Interviewer: The target is a bacterial transcriptional regulator of the ArsR family: MNDQCCQIFHALGDKTRLKILELLKEKEICVTDICTHFDMTQPSISHHLDILKRAGLVSSEKRGREVYYTFKKDILVECCGKQFSVFDLALKPK

The starting design is a 65-residue minibinder: SPEDSRMARDEAGKILKLARSLEARAKRYAREGDMTEEEAREYIRAVKREAKRLIGLLARGLLPP

Predicted structure:
């Protein structure tokens, strides 16, 4: 598994982060609206968003007083497609 | 939607079939001495973990069918 895909799958290892992506799958959403879906503090949600952003799974854009987040689906699709090649290569005989 | 759910189940079936094929190859390599039994177990564990992750992503609608 290459380092980028490893970071992506680590970022996906949390139920909160998976729910954040589910919210973003249809449209971009600002951080304030994301927070309304969780019984968590905004700093805690922002921490999760930072983990997703560092993994490349989301991008952010400041619009006025809000920060909007977009799910980068193409990054996830590309990573998942590469995973089968990694397993096949790792299974080479000595 | 019902169509998206059916497509996700079809893709999940393909992922499971692939994982079982890789498992069988690793077990064969261990029997033939190309891998140790411990190496094969670790490989199979990783394949199953990844398959579960991908199936979960499909079920949540995060991957296209």

Where do they meet?

Designer: On a largely helical, hydrophobic surface. The binder's second helix runs from the target's F87 and F84, past C80 and L76, to L21 and E22, while its first helix touches F84, D88 and L91. All structures and outcomes here are computed, and none is measured. Each mutant is compared with the reference, the best design so far.

Interviewer: How is binding affected by Y43F in the binder?

Designer: It isn't, really, in the prediction. Y43 rests against the target's F87 and L91 and hydrogen-bonds to the F87 backbone. Phenylalanine loses that bond but keeps the packing, which suggests the ring matters more here than the hydroxyl. The reference stays.

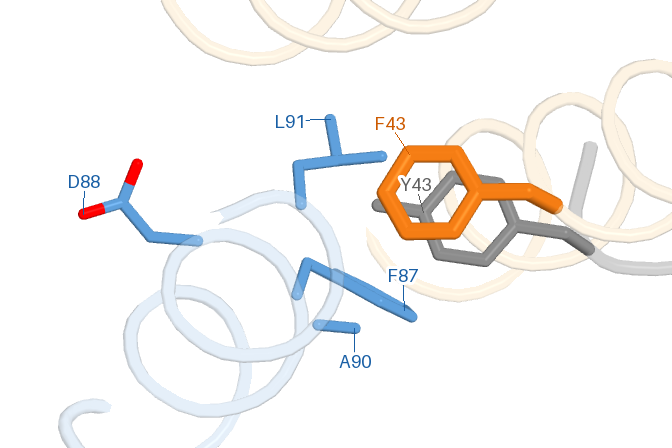
Y43F beside target F87 and L91, with the old side chain gray, the new one orange and target residues blue. The close-ups each come from a single predicted structure, whose polar contacts are dashed; the text follows the consensus of the predictions, so the two can differ.

Interviewer: Is the mutant with E11M and V47M better, worse or the same?

Designer: Far worse, as predicted, with no reliable bound structure. E11, on the first helix, has no steady target contact, while V47, on the second, touches the target's F87. Both change at once, so neither can be singled out.

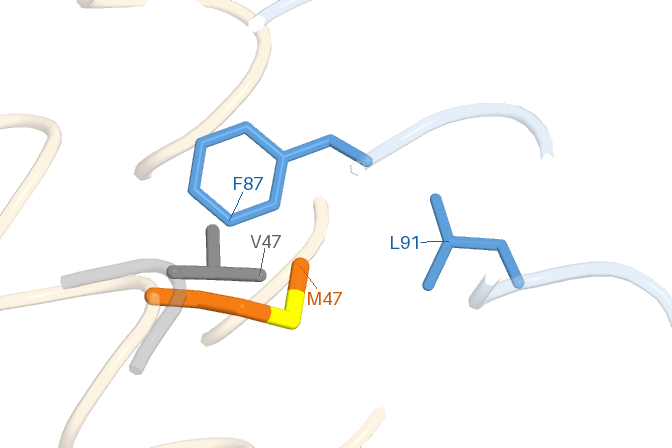
V47M with target F87 and L91.

Interviewer: Consider L62A. Does it raise, lower or preserve binding?

Designer: It lowers predicted binding sharply, and the binder's placement becomes uncertain. L62 ends the second helix, nestled against the target's L21, E22 and F71. Alanine's methyl group is probably too short to fill that space.

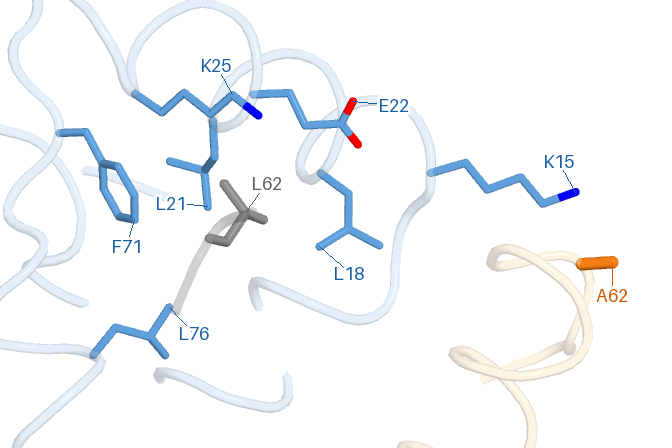
L62A overlaid on the reference pose, near target L21, E22 and F71.

Interviewer: Is binding enhanced by L18G?

Designer: No, it is essentially unaltered in the model. The binder's L18, on the first helix, leans on the target's F84, which glycine only grazes. That contact seems dispensable in this design, perhaps because the binder's L54 also covers the ring. We keep leucine.

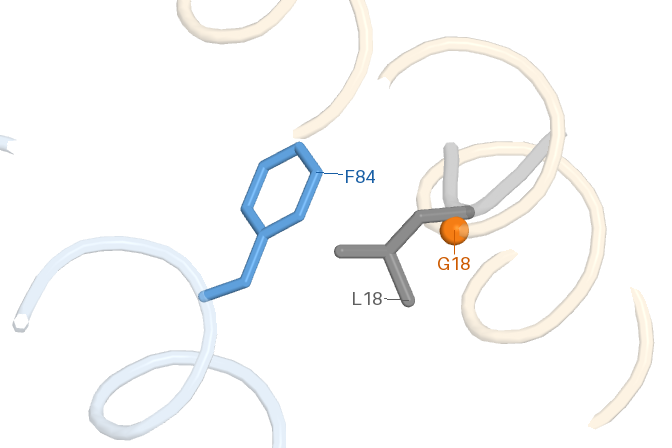
L18G next to target F84.

Interviewer: Is binding better after A26L and R60K, or not?

Designer: Not. It's predicted to be much worse, with no dependable docking. A26, on the first helix, just brushes the target's L91. R60, on the second, lies against the target's L18 and E22, forms a salt bridge with E22, and makes a backbone hydrogen bond to K25. Lysine keeps the charge but changes the reach and geometry, while leucine adds bulk. Either could be responsible.

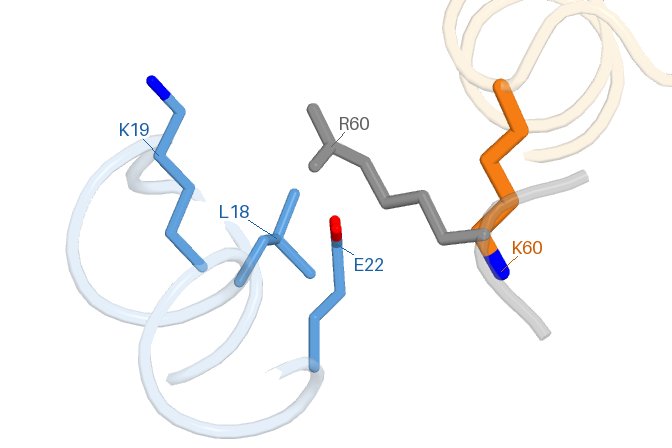
R60K overlaid on the reference pose, with target L18, K19 and E22.

Interviewer: How does E39K affect binding?

Designer: Negatively, according to the model, and the bound arrangement is uncertain. E39, early in the second helix, has no steady contact with the target, so the contacts don't explain the effect of this charge reversal.

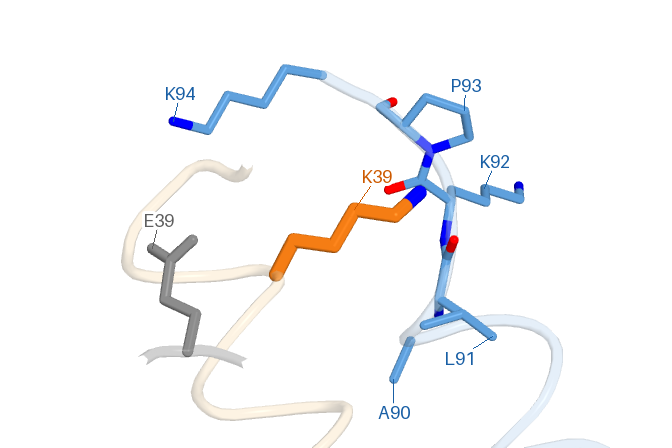
E39K overlaid on the reference pose, with target residues A90 to K94.

Interviewer: Is L22D with G61E better, worse or the same as the reference?

Designer: Much worse in the prediction, without a convincing complex. The binder's L22, on the first helix, lightly touches the target's F87 and L91, and G61, on the second, skims the target's K25. Both mutations bring negative charge near hydrophobic surface, which may be costly, but their effects can't be separated.

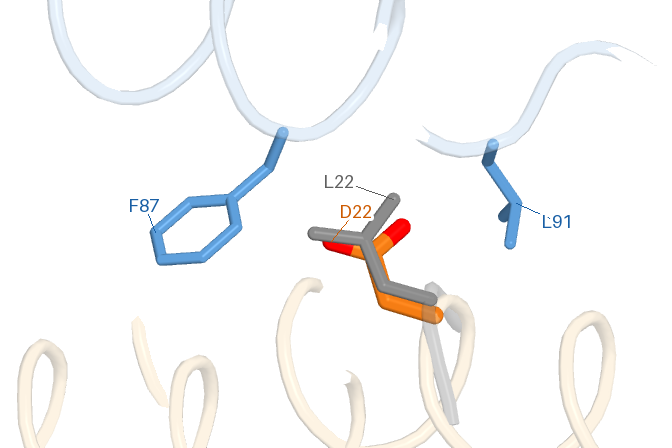
L22D overlaid on the reference pose, near target F87 and L91.

Interviewer: Consider R60T. Does it raise, lower or preserve binding?

Designer: It lowers computed binding greatly, leaving no trustworthy placement. Threonine is short and neutral, so it can't form the salt bridge to the target's E22 and is unlikely to reach the target's L18. With only one mutation, this points to the arginine itself as important.

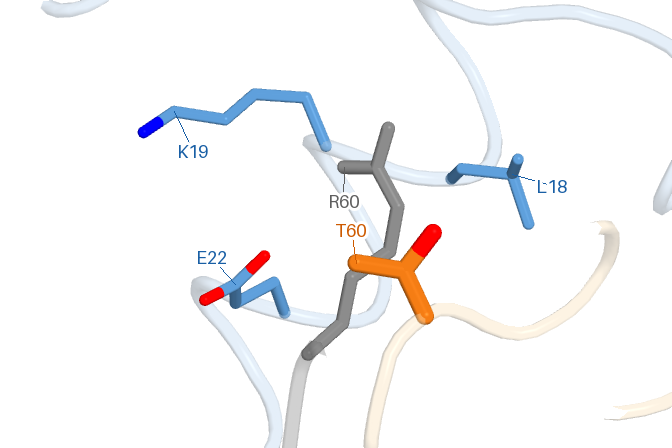
R60T with target L18, K19 and E22.

Interviewer: Is binding enhanced by V47D?

Designer: No, it is predicted to be severely diminished, and the model can't settle on a complex. Valine offers a nonpolar surface to the target's F87. Aspartate would probably have to shed water against that ring with no charged partner to compensate.

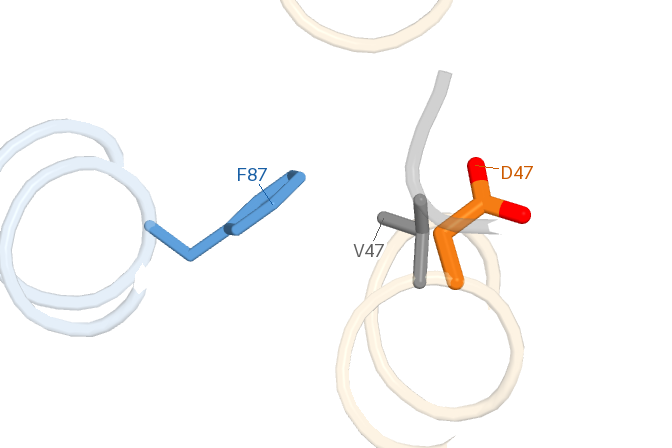
V47D beside target F87.

Interviewer: Is binding better after L57N, or not?

Designer: Not. It's far worse in the model, and the docking is unreliable. L57, on the second helix, meets the target's L12 and L76. Asparagine is similar in shape but polar, and those leucine side chains offer its amide no hydrogen bonds, which likely explains the loss.

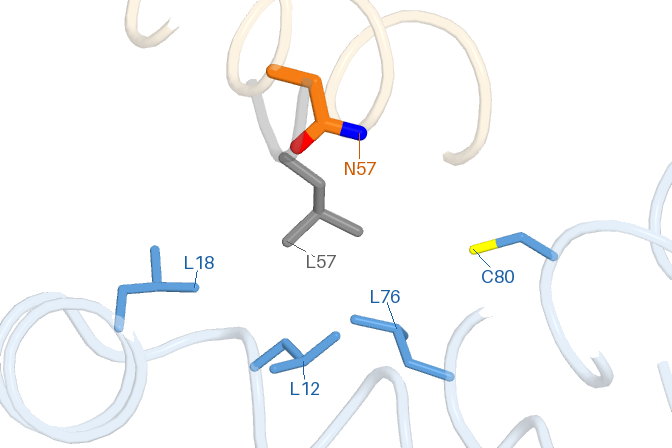
L57N overlaid on the reference pose, among target L12, L18, L76 and C80.

Interviewer: How is binding affected by E50I?

Designer: Hardly at all, the prediction says. E50, midway along the second helix, lies against the target's Q83 and F87. Isoleucine keeps both contacts and adds the target's F9, so this spot seems to accept either chemistry. An extra hydrophobic contact doesn't guarantee a gain, and the starting design remains the reference.

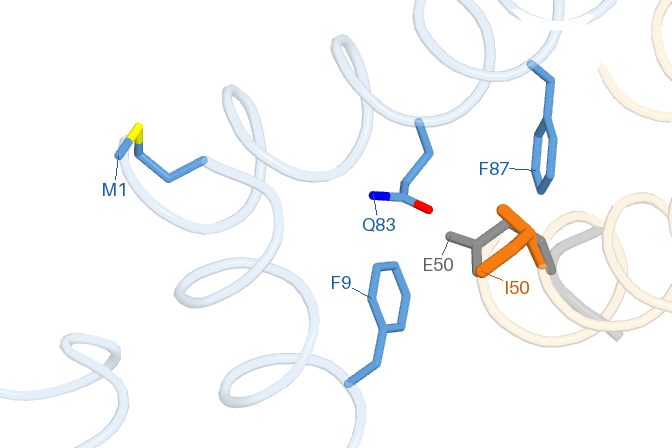
E50I with target F9, Q83 and F87.

Interviewer: Is the mutant with L22V and G61L better, worse or the same?

Designer: Far better, as predicted, and it becomes the reference. Where glycine only skimmed the target's K25, L61 fits against its L21, F71 and L76. V22 rests on the target's D88, in place of leucine's faint contacts with F87 and L91.

The whole binder shifts. Its D4 gains a salt bridge with the target's K73, and its E11 reaches V77. Meanwhile, the binder's L57 leaves the target's L76, and L62 leaves the target's L21 and E22. L61 seems to take over that hydrophobic patch, a plausible source of the gain, but the credit belongs to the pair.

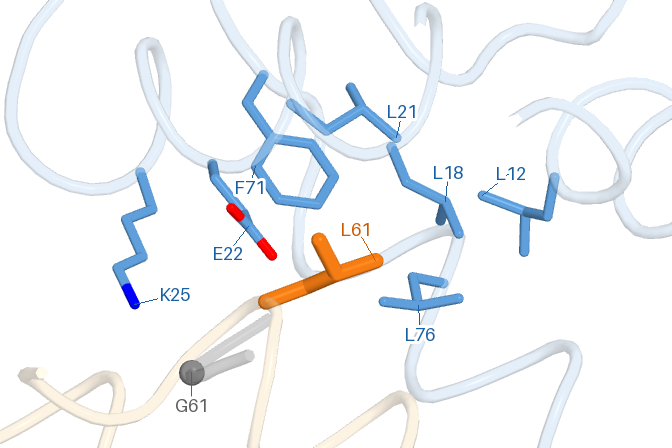
G61L with target L21, K25, F71 and L76.

Interviewer: Consider Y43F together with V47M. Do they raise, lower or preserve binding?

Designer: They lower predicted binding steeply, with no credible bound structure. Y43 loses the hydroxyl that bonds to the target's F87 backbone, and V47, now touching the target's F84 and F87, gives way to a longer side chain. Y43F alone was neutral, but that was before the shift, so the cause remains open.

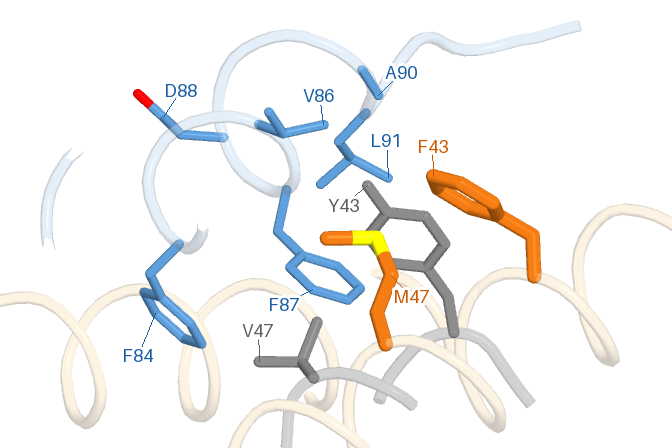
Y43F and V47M overlaid on the reference pose, near target F84, F87 and L91.

Interviewer: Is binding enhanced by I15M?

Designer: Yes, enhanced in the model, and the mutation is carried forward. I15, on the first helix, touches the target's F84. Methionine keeps that contact and extends to C80, probably because it is longer and more flexible. Elsewhere, the binder's Y43 gains a hydrogen bond to the target's L91 backbone and L58 meets L76, while the binder's R53 and L57 lose touch with F9.

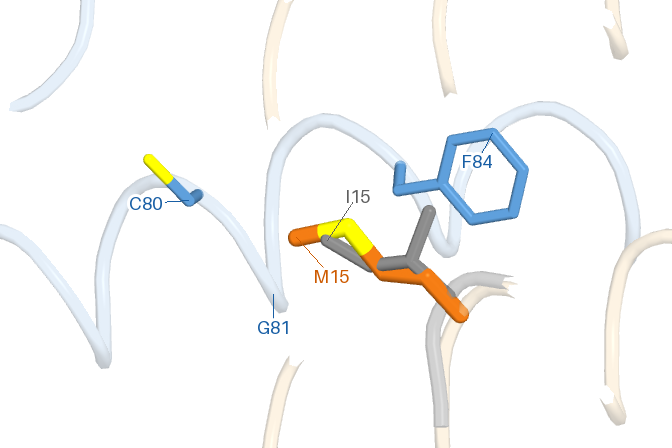
I15M with target C80, G81 and F84.

Interviewer: Is binding better after L18M and M35R, or not?

Designer: Not. It's expected to be far worse, and the binder's position is unresolved. The binder's L18 now lies against the target's F84 and D88, and M35, in the loop between the helices, touches the target's L91. Putting a charge beside that leucine may be the problem, but L18M could contribute too.

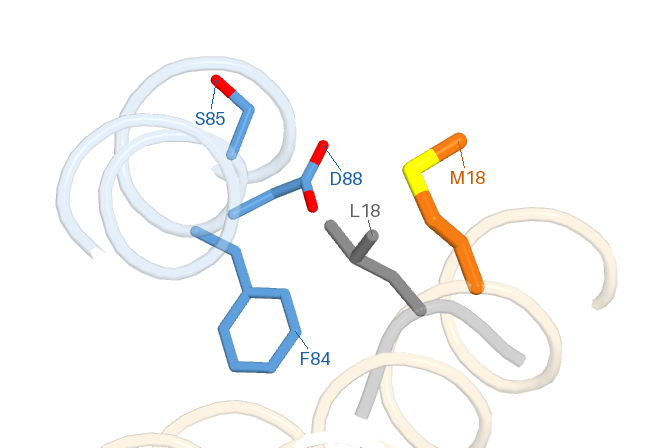
L18M overlaid on the reference pose, with target F84, S85 and D88.

Interviewer: How is binding affected by V47M alone?

Designer: Positively, in the prediction, and this mutant becomes the reference. Methionine contacts the target's F84 and F87, as valine does, and its flexible, sulfur-containing chain may fit the rings more closely. The binder's V22 gains contact with F87 and L57 returns to F9, while E50 leaves F84.

Both earlier mutants containing V47M fared badly, but each had a second mutation and lacked M15. Either the companion mutation or the background could account for the difference.

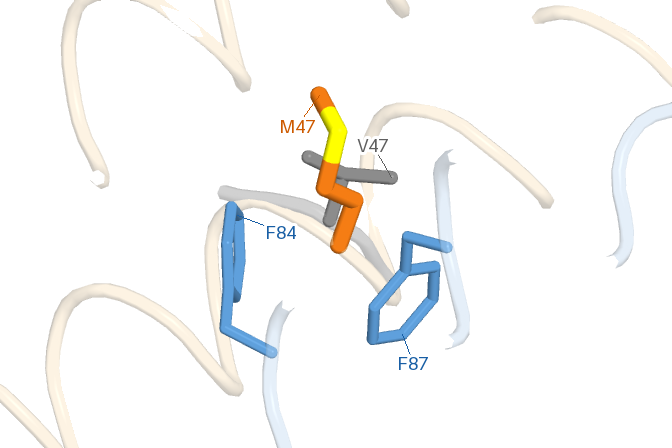
V47M beside target F84 and F87.

Interviewer: Is Y29H with L61V better, worse or the same as the reference?

Designer: Much worse, the model says, with no firm placement. Y29, on the first helix, spreads across the target's L91, K92 and P93, and histidine is smaller and more polar. Valine may fall short of the target's L21, F71 and L76, which L61 reaches. Both could weaken packing, in unknown shares.

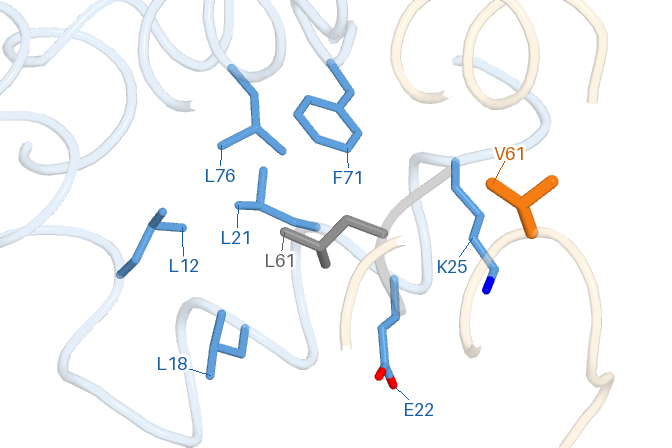
L61V overlaid on the reference pose, near target L21, F71 and L76.

Interviewer: Consider L63Q. Does it raise, lower or preserve binding?

Designer: It lowers predicted binding heavily, and the complex is uncertain. L63, in the binder's tail, makes a backbone hydrogen bond to the target's K25. Glutamine could make that bond too, so the contacts don't explain the drop.

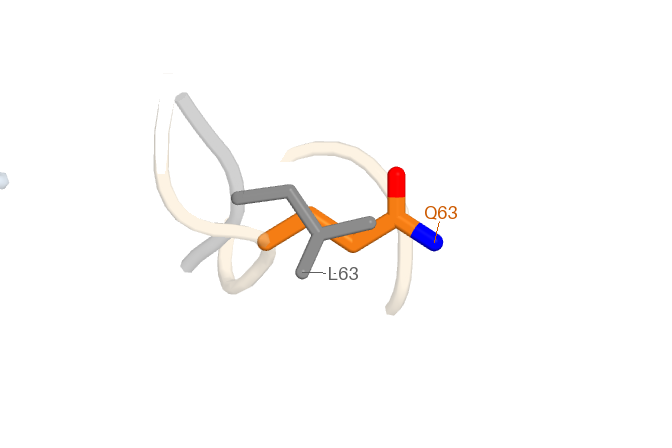
L63Q, with no target residue close enough to be drawn.

Interviewer: Which design comes out best overall?

Designer: The one carrying I15M, L22V, V47M and G61L. It is predicted to bind far better than the start, with a confidently modelled interface: SPEDSRMARDEAGKMLKLARSVEARAKRYAREGDMTEEEAREYIRAMKREAKRLIGLLARLLLPP

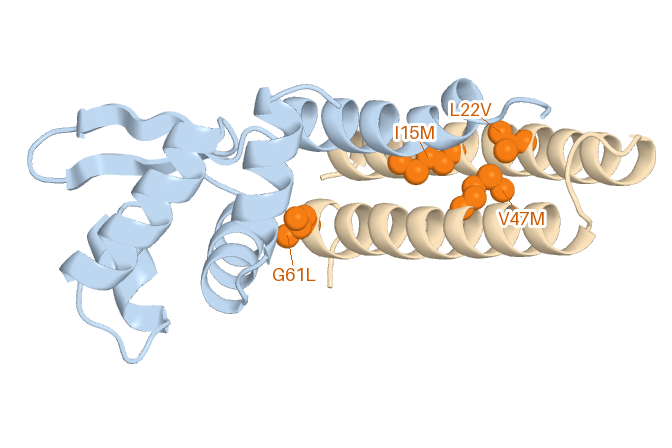
The final complex, with the target pale blue, the binder pale orange and the side chains that differ from the start as orange spheres.

Interviewer: So what does this target want from a binder?

Designer: The predictions favor nonpolar coverage of two patches. Around the target's C80, F84 and F87, they favor methionine at binder positions 15 and 47, alongside L54 and an aromatic ring at 43. At the target's L21, F71 and L76, they favor leucine at 61, which arrived together with valine at 22. Beside these patches, the binder's R60 pairs with the target's E22, and its Y29 and M35 cover L91, though those two were never changed alone.

Binder position 50 appears tolerant, as does 18, at least in the starting pose. The predictions argue against charge at 47, polar side chains at 57 or 63, alanine at 62, losing the arginine at 60, and lysine at 39. Several of those verdicts come from before the binder shifted, and a mutation that fares poorly in one combination can still be favored in another.